The surface in question belongs to a STAS domain-containing protein from Mycobacteriaceae and is formed by several β-strands and their adjoining loops. The binder is a nanobody, and each variant is compared with the template, meaning the best design up to that point. All structures here are predicted, and every effect is calculated from the modelled interface rather than measured.

The target sequence is MTAVHYADRLRPVRSIETTVVDCAGARVSAHIRGPATVLVVEGDIDICNADRLIAAIRRLNQPGTPFVLDLRAVDFMAVSGFRELLAFADECNQGRVAWHVVAGSALRPLLKVFADHHLPVVGLTGAAAGSG

The starting nanobody is QVQLQESGGGLVQAGGSLRLSCAVSGITSNNYILYWYRQAPGKQRELVAIIDSGGYTNYADSAKGRFTISRDNTKNTVYLQMDNLKPEDTAVYYCNALYGVDFYWGQGTQVTVSS

Predicted complex (target, then binder):
């Protein structure tokens, strides 16, 4: 890997956007941020679209590249969607990829209910540390 | 606010060892990715090592077998143990953290390896 200055690699204007619209409507977009990719998910995640949404995330995730899954714009997440996310997380944790999840209001209640999850959840500046 | 403070740099003879520390404040969890970078005089900044919250590590080829990245979650500190140092390792070493969607940089610590 060629060493670069952080500012030279950060490109907030360019993004690759893939919309996975199922019965509930959701969208994934990729934003390159220096050594990592930020995958932003918007909309709802339910049984009708969870597998397609996770497949889109896999397609946008470059092998060996650290990534952030930003779920702050997810309005609703069904338990079935959360289970698909956990399965994806197990794959990532075993596959030598560095990654985080940024939780939003839809994900946080599920984290409390399923306290034994293995999601690498991060908080934002000023947010209380969320267990789990 | 998130702040990173490197320490542990200095002057060392070739073949010697140093341990760099990156103290992370302003984050109450250990859910961040931490990178060590270095920049030698006249060269571009290069990645040295990565550690994530789950303990995954990866190293640049130049660091493999000689450097070890680790973290102490009770102190919210990430370390870079550097063994068998060579003059080519002379550089300013920076820690860099990805937390949420933002990157945070330390100020750097100088490592000088004399022959």
């Amino acid at each position: 890997m060629t060493a670069v200055h952080y500012a030279d690699r950060l490109r907030p204007v360019r993004s690759i956007e893939t919309t996975v619209v199922d019965c509930a409507g959701a969208r994934v977009s990729a934003h390159i941020r220096g050594p990592a990719t930020v995958l932003v998910v918007e909309g709802d995640i339910d049984i009708c679209n969870a597998d397609r949404l996770i497949a889109a995330i896999r397609r946008l995730n470059q092998p060996g590249t650290p990534f952030v899954l930003d779920l702050r714009a997810v309005d609703f997440m069904a338990v079935s969607g959360f289970r698909e996310l956990l399965a994806f997380a197990d794959e990532c944790n075993q596959g030598r990829v560095a990654w985080h999840v940024v939780a939003g209001s839809a994900l946080r209640p599920l984290l409390k209910v399923f306290a034994d999850h293995h999601l690498p959840v991060v908080g934002l500046t000023g947010a209380a540390a969320g267990s789990g | 606010q998130v702040q990173l403070q490197e320490s542990g740099g200095g002057l060392v003879q070739a073949g010697g060892s140093l341990r760099l520390s990156c103290a992370v404040s302003g984050i109450t969890s250990n859910n961040y990715i931490l990178y060590w970078y270095r920049q030698a005089p006249g060269k571009q900044r290069e990645l040295v090592a990565i550690i994530d919250s789950g303990g995954y590590t990866n190293y640049a080829d130049s660091a493999k077998g000689r450097f070890t990245i680790s973290r102490d979650n009770t102190k919210n500190t990430v370390y870079l143990q550097m063994d068998n140092l060579k003059p080519e390792d002379t550089a300013v070493y920076y820690c860099n953290a990805l937390y949420g969607v933002d990157f945070y940089w330390g100020q750097g610590t100088q490592v000088t390896v004399s022959s």

Residues are numbered sequentially along each chain, not by an antibody scheme.

The first replacement, Y35F in CDR1, is predicted to be strongly beneficial. The starting nanobody has no reliable placement on the target, whereas this variant settles with Phe35 against the target's Pro35 and Pro66. Only a hydroxyl has been removed, so a plausible reading is that these two proline rings prefer a wholly nonpolar partner. The variant becomes the template.

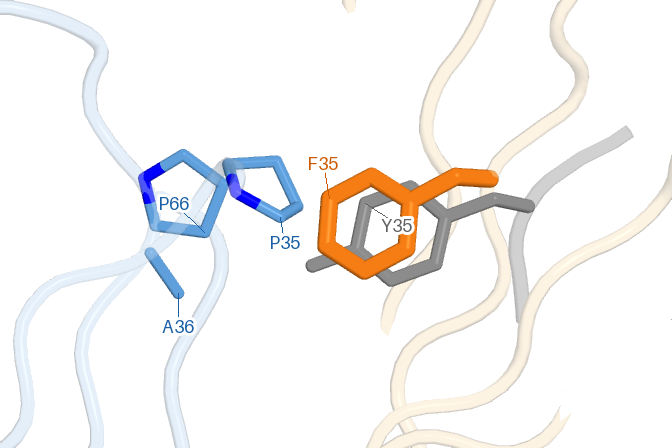
Y35F beside target Pro35, Ala36 and Pro66, with the old side chain in gray, the new one in orange and the target's residues in blue. In every panel, a dashed line is a polar contact in that particular model; only those that persist from model to model count as bonds in the text.

I33L+Y99S, in CDR1 and CDR3, comes out behind in the prediction. Leu33 keeps the isoleucine's contacts with target Ala98 and Trp99 but lets go of His100. Where Tyr99 lay against target Val122, the small serine only grazes that residue and His100, and the nanobody shifts. Packing thins at both sites, so either could be responsible.

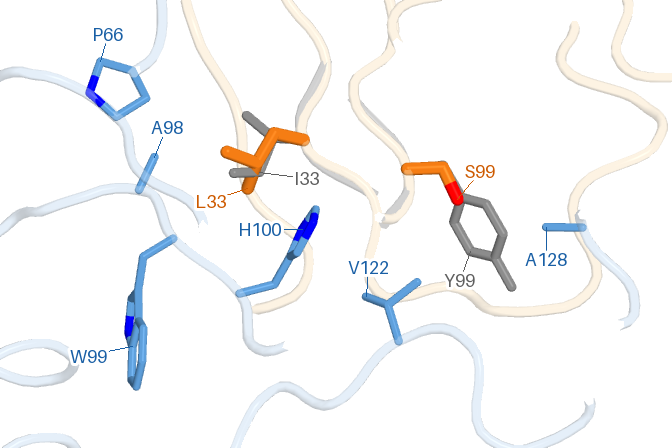
I33L+Y99S near target Ala98, Trp99, His100 and Val122, with the old binder laid onto the new pose.

S29D+G100F, again in CDR1 and CDR3, is favored by the calculation. Ser29 hardly reached target Ser131, while Asp29 hydrogen-bonds to the backbone of target Gly123 and Leu124. Phe100 retains the glycine's backbone hydrogen bond to target His100 and adds a ring that covers Val102, Val122 and Gly123. The binder moves, taking its Tyr37 off target Pro35. The gain cannot be divided between the two replacements, and both enter the template.

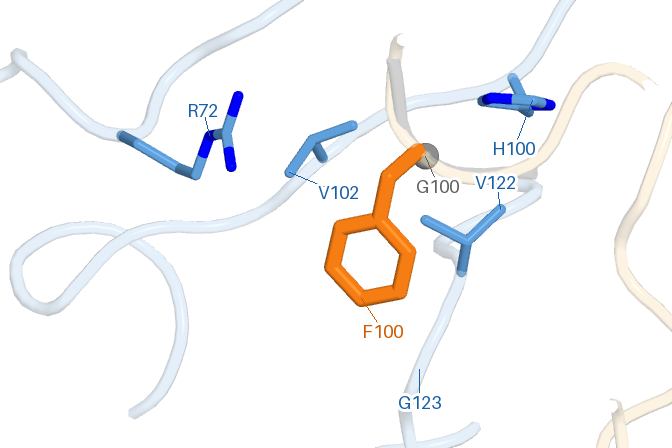
G100F among target His100, Val102, Val122 and Gly123, with the old binder superposed on the new pose.

In CDR3, F103H is computed to be unfavorable. Phe103 rests on target Arg33 and Pro35; histidine keeps both contacts and even adds a hydrogen bond to the Arg33 backbone, in a shifted pose. The contacts alone do not explain the loss, though a more polar ring may be costlier to bury here.

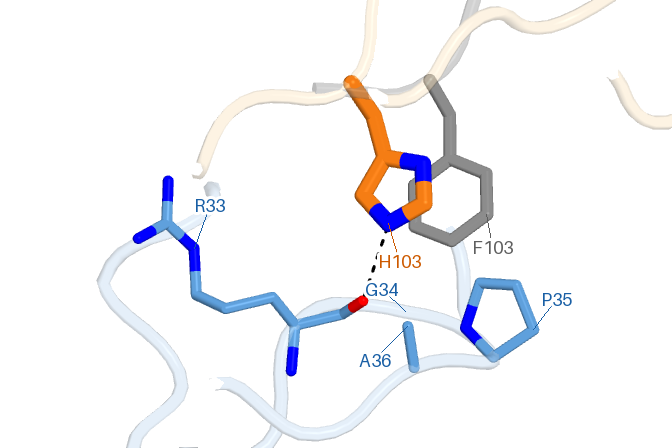
F103H with target Arg33, Gly34, Pro35 and Ala36.

D52A, in CDR2, is predicted to strengthen binding. Both side chains sit against target Ala98, but alanine does so without pressing a carboxylate onto a nonpolar residue, which may be the advantage. The nanobody also resettles, and its Asn31 gains a backbone hydrogen bond to target His100 and contact with Pro120. Ala52 is carried forward.

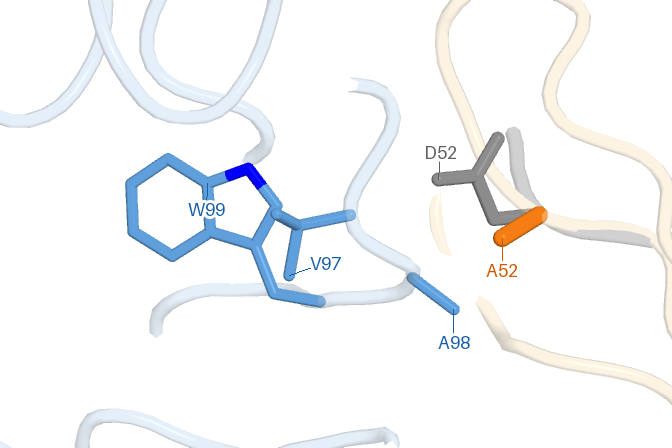
D52A next to target Val97, Ala98 and Trp99.

Back in CDR3, F103L is predicted to be neutral. Leucine holds on to target Arg33 but not Pro35, and binder Asn31 loses touch with target Val122. An aromatic ring thus seems dispensable if the substitute is suitably hydrophobic. With nothing gained, the template keeps Phe103.

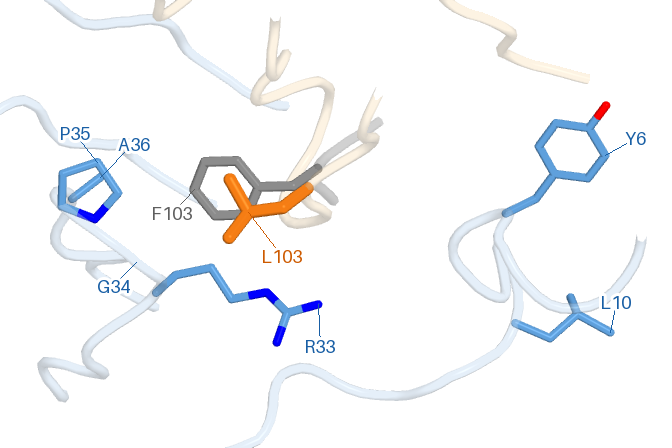
F103L and its target neighbors, including Arg33, Gly34 and Pro35.

The adjacent CDR3 replacements F103K+Y104F are heavily disfavored by the calculation. Lys103 merely brushes target Arg33, Gly34 and Pro35, and neither ring at binder position 104 makes lasting contact. Elsewhere, binder Phe35 leaves target Pro66, and binder Val101 leaves target Val38. A positive charge beside Arg33 is the natural suspect, although the lysine is not tested alone.

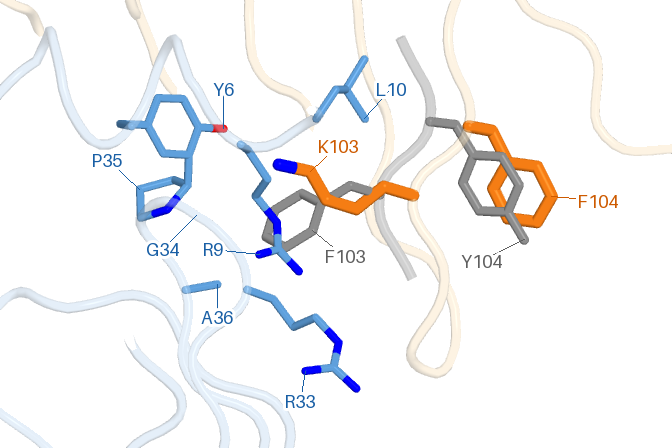
F103K+Y104F with target Tyr6, Arg9, Leu10 and the stretch from Arg33 to Ala36.

F100L, also in CDR3, is predicted to weaken binding greatly. The backbone hydrogen bond to target His100 survives, but leucine reaches only Val122, giving up Val102 and Gly123. Binder Asn31 loses its own bond to His100 as well. Hydrophobicity is apparently not enough here; the broad, flat ring seems to be what spans this patch.

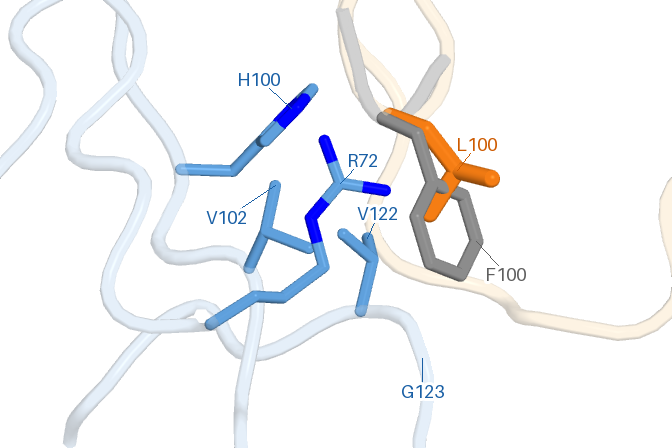
F100L near target Arg72, His100, Val102, Val122 and Gly123.

With I33M in CDR1, the prediction comes out about level. Methionine adds target His100 to the isoleucine's contacts with Ala98 and Trp99. Meanwhile binder Asn31 loses its bond to target His100 and its contact with Val122, and binder Phe35 parts from target Pro66. The gain and losses may cancel, and Ile33 stays.

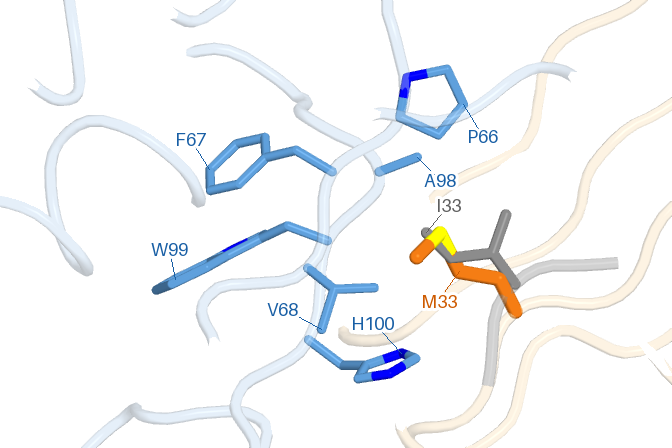
I33M with target Pro66, Ala98, Trp99 and His100.

D102E in CDR3 is computed to make little difference. Asp102 has no persistent partner on the target, whereas the longer glutamate forms a salt bridge with target Arg33. Surface ion pairs often barely repay the cost of shedding water and ordering their side chains, which may be the case here. The template is unchanged.

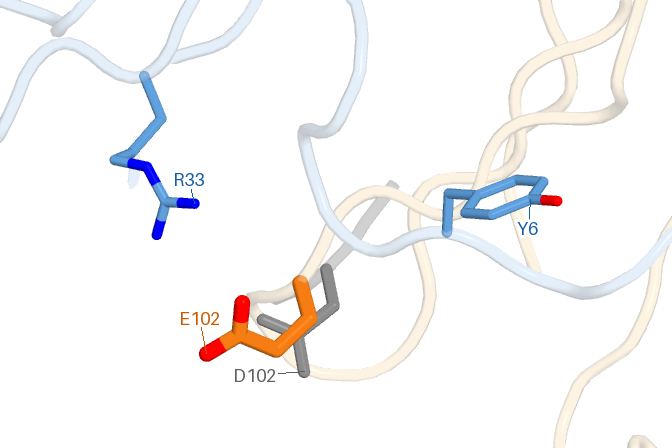
D102E shown with target Tyr6 and Arg33.

F100P+F103I, both in CDR3, falls far behind in the prediction. Pro100 preserves the backbone bond to target His100 but, of the ring's partners, retains only Val102. Ile103 touches target Arg33 without Pro35. In the shifted pose, binder Tyr37 meets target Pro35 and binder Tyr56 bonds to the backbone of target Arg96, while binder Asn31 loses its hydrogen bonds and its contact with target Pro120. Given the single leucine variants, removing Phe100 is probably the larger cost.

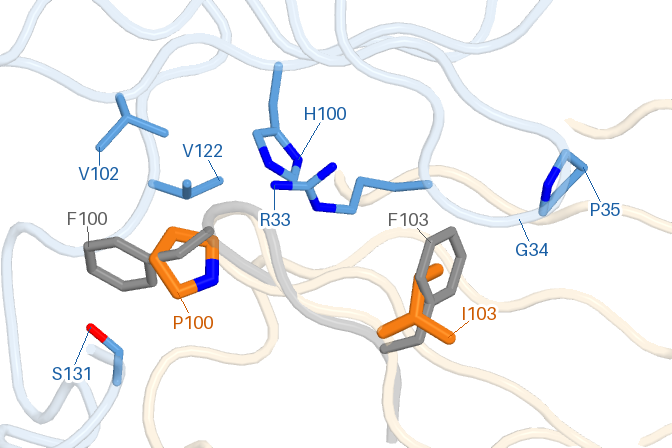
F100P+F103I alongside target Arg33, Pro35, His100, Val102 and Val122.

N31W, in CDR1, is predicted to be deleterious. Asn31 lies along target Pro120, Val121 and Val122, hydrogen-bonding to the Val121 backbone and, through its own backbone, to His100. Tryptophan covers the same loop with neither bond. The nanobody moves, bringing its Tyr37 and Ile50 onto target Pro35 and Pro66 respectively, which suggests that the indole is too bulky for the previous fit.

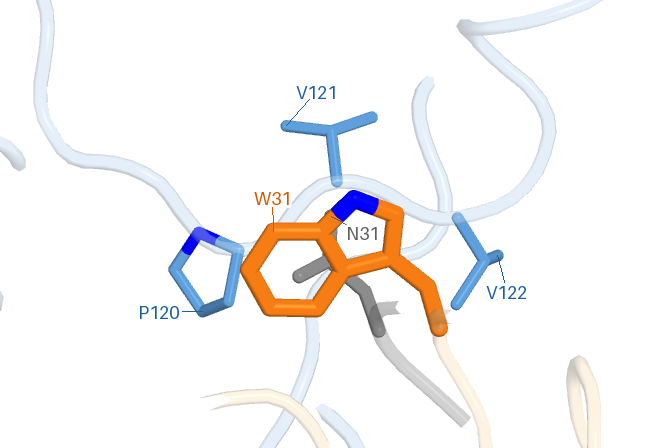
N31W beside target Pro120, Val121 and Val122.

Y32F+L98K, pairing CDR1 with CDR3, is computed to be highly unfavorable. In the template, Tyr32 only skims target His100 and Val122, while Leu98 sits on target Val68. The variant cannot be placed reliably, so there are no new contacts to read. Forcing a charge against the valine is the likelier cause, but the two replacements are not separated.

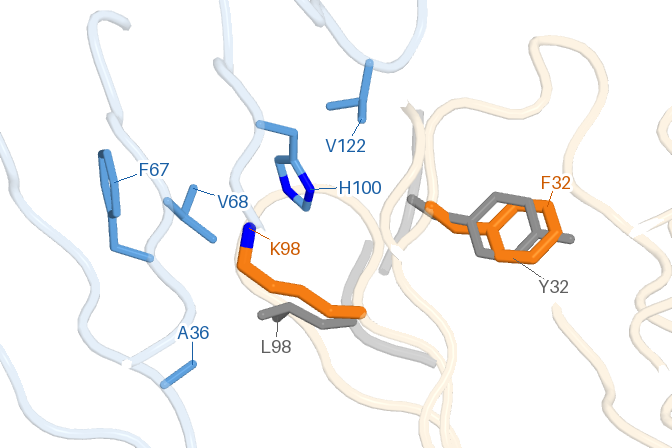
Y32F+L98K laid onto the earlier design's pose, with target Val68, His100 and Val122.

The CDR3 replacement F100Q is disfavored by the calculation. Like leucine, glutamine keeps the backbone bond to target His100 and the contact with Val122 but misses Val102 and Gly123; binder Asn31 also slips off Val122. This again points to the value of the ring's coverage, although the contacts do not make clear why glutamine costs less than leucine.

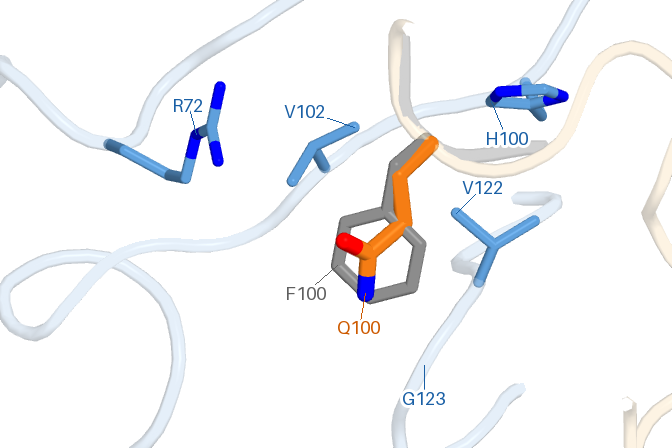
F100Q among target Arg72, His100, Val102, Val122 and Gly123.

N31I in CDR1 leaves predicted binding about where it was. Isoleucine forfeits both of the asparagine's hydrogen bonds, yet nestles against target His100 as well as Pro120, Val121 and Val122. Nonpolar packing can apparently stand in for those bonds. The template retains Asn31.

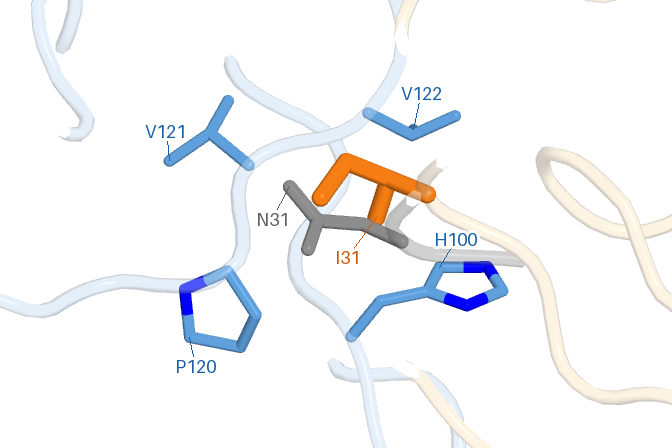
N31I with target His100, Pro120, Val121 and Val122.

At the same position, N31L is predicted to be neutral. Leucine keeps the backbone bond to target His100 and the packing from Pro120 to Val122, losing the bond to Val121. As the pose adjusts, binder Ile33 reaches target Pro66 and binder Val101 leaves target Val38. Taken together, the variants at this site suggest that size matters more than polarity, and the template stands.

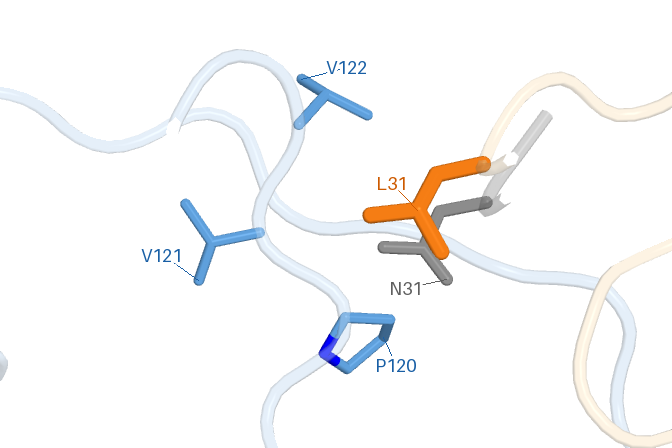
N31L next to target Pro120, Val121 and Val122.

The best design overall is therefore S29D+Y35F+D52A+G100F, which comes out far ahead of the starting nanobody in the prediction and has a confidently modelled interface.

Its sequence is QVQLQESGGGLVQAGGSLRLSCAVSGITDNNYILFWYRQAPGKQRELVAIIASGGYTNYADSAKGRFTISRDNTKNTVYLQMDNLKPEDTAVYYCNALYFVDFYWGQGTQVTVSS

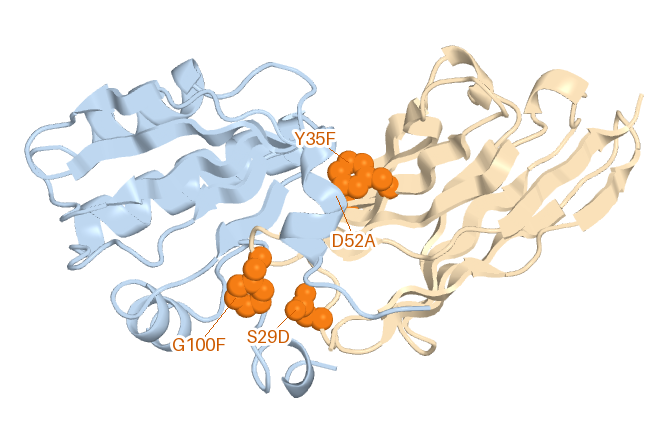
The whole final complex, with the target in pale blue, the binder in pale orange and the side chains that differ from the start as orange spheres.

What the predictions favor on this target is a largely nonpolar binding face, secured by hydrogen bonds involving the backbone. In CDR3, that means phenylalanine at 100, spanning target Val102, Val122 and Gly123 while its main chain bonds to His100. Around it, binder Leu98 covers target Val68, Tyr99 covers target Val122, and Val101 meets target Val38 and Asp70. Binder position 103 does best with phenylalanine or leucine against target Arg33.

In CDR1, the calculation prefers phenylalanine to tyrosine at 35, facing target Pro35 and Pro66. It accepts isoleucine or methionine at 33, and a medium-sized residue, polar or not, at 31. Asp29 bonds to the backbone of target Gly123, though its separate worth is untested. In CDR2, alanine is preferred to aspartate at 52, while Ser53 and Thr57 hydrogen-bond to target Trp99 and Arg96 respectively, and Tyr56 lies along target Arg96 to Ala98.

The predictions argue against giving up the ring at binder position 100, placing tryptophan at 31 or histidine at 103 and, on the evidence of paired replacements only, introducing lysine at 98 or 103. An added hydrogen bond or salt bridge at target Arg33 brings no computed gain in these variants, so keeping the nonpolar patches closely covered should come first.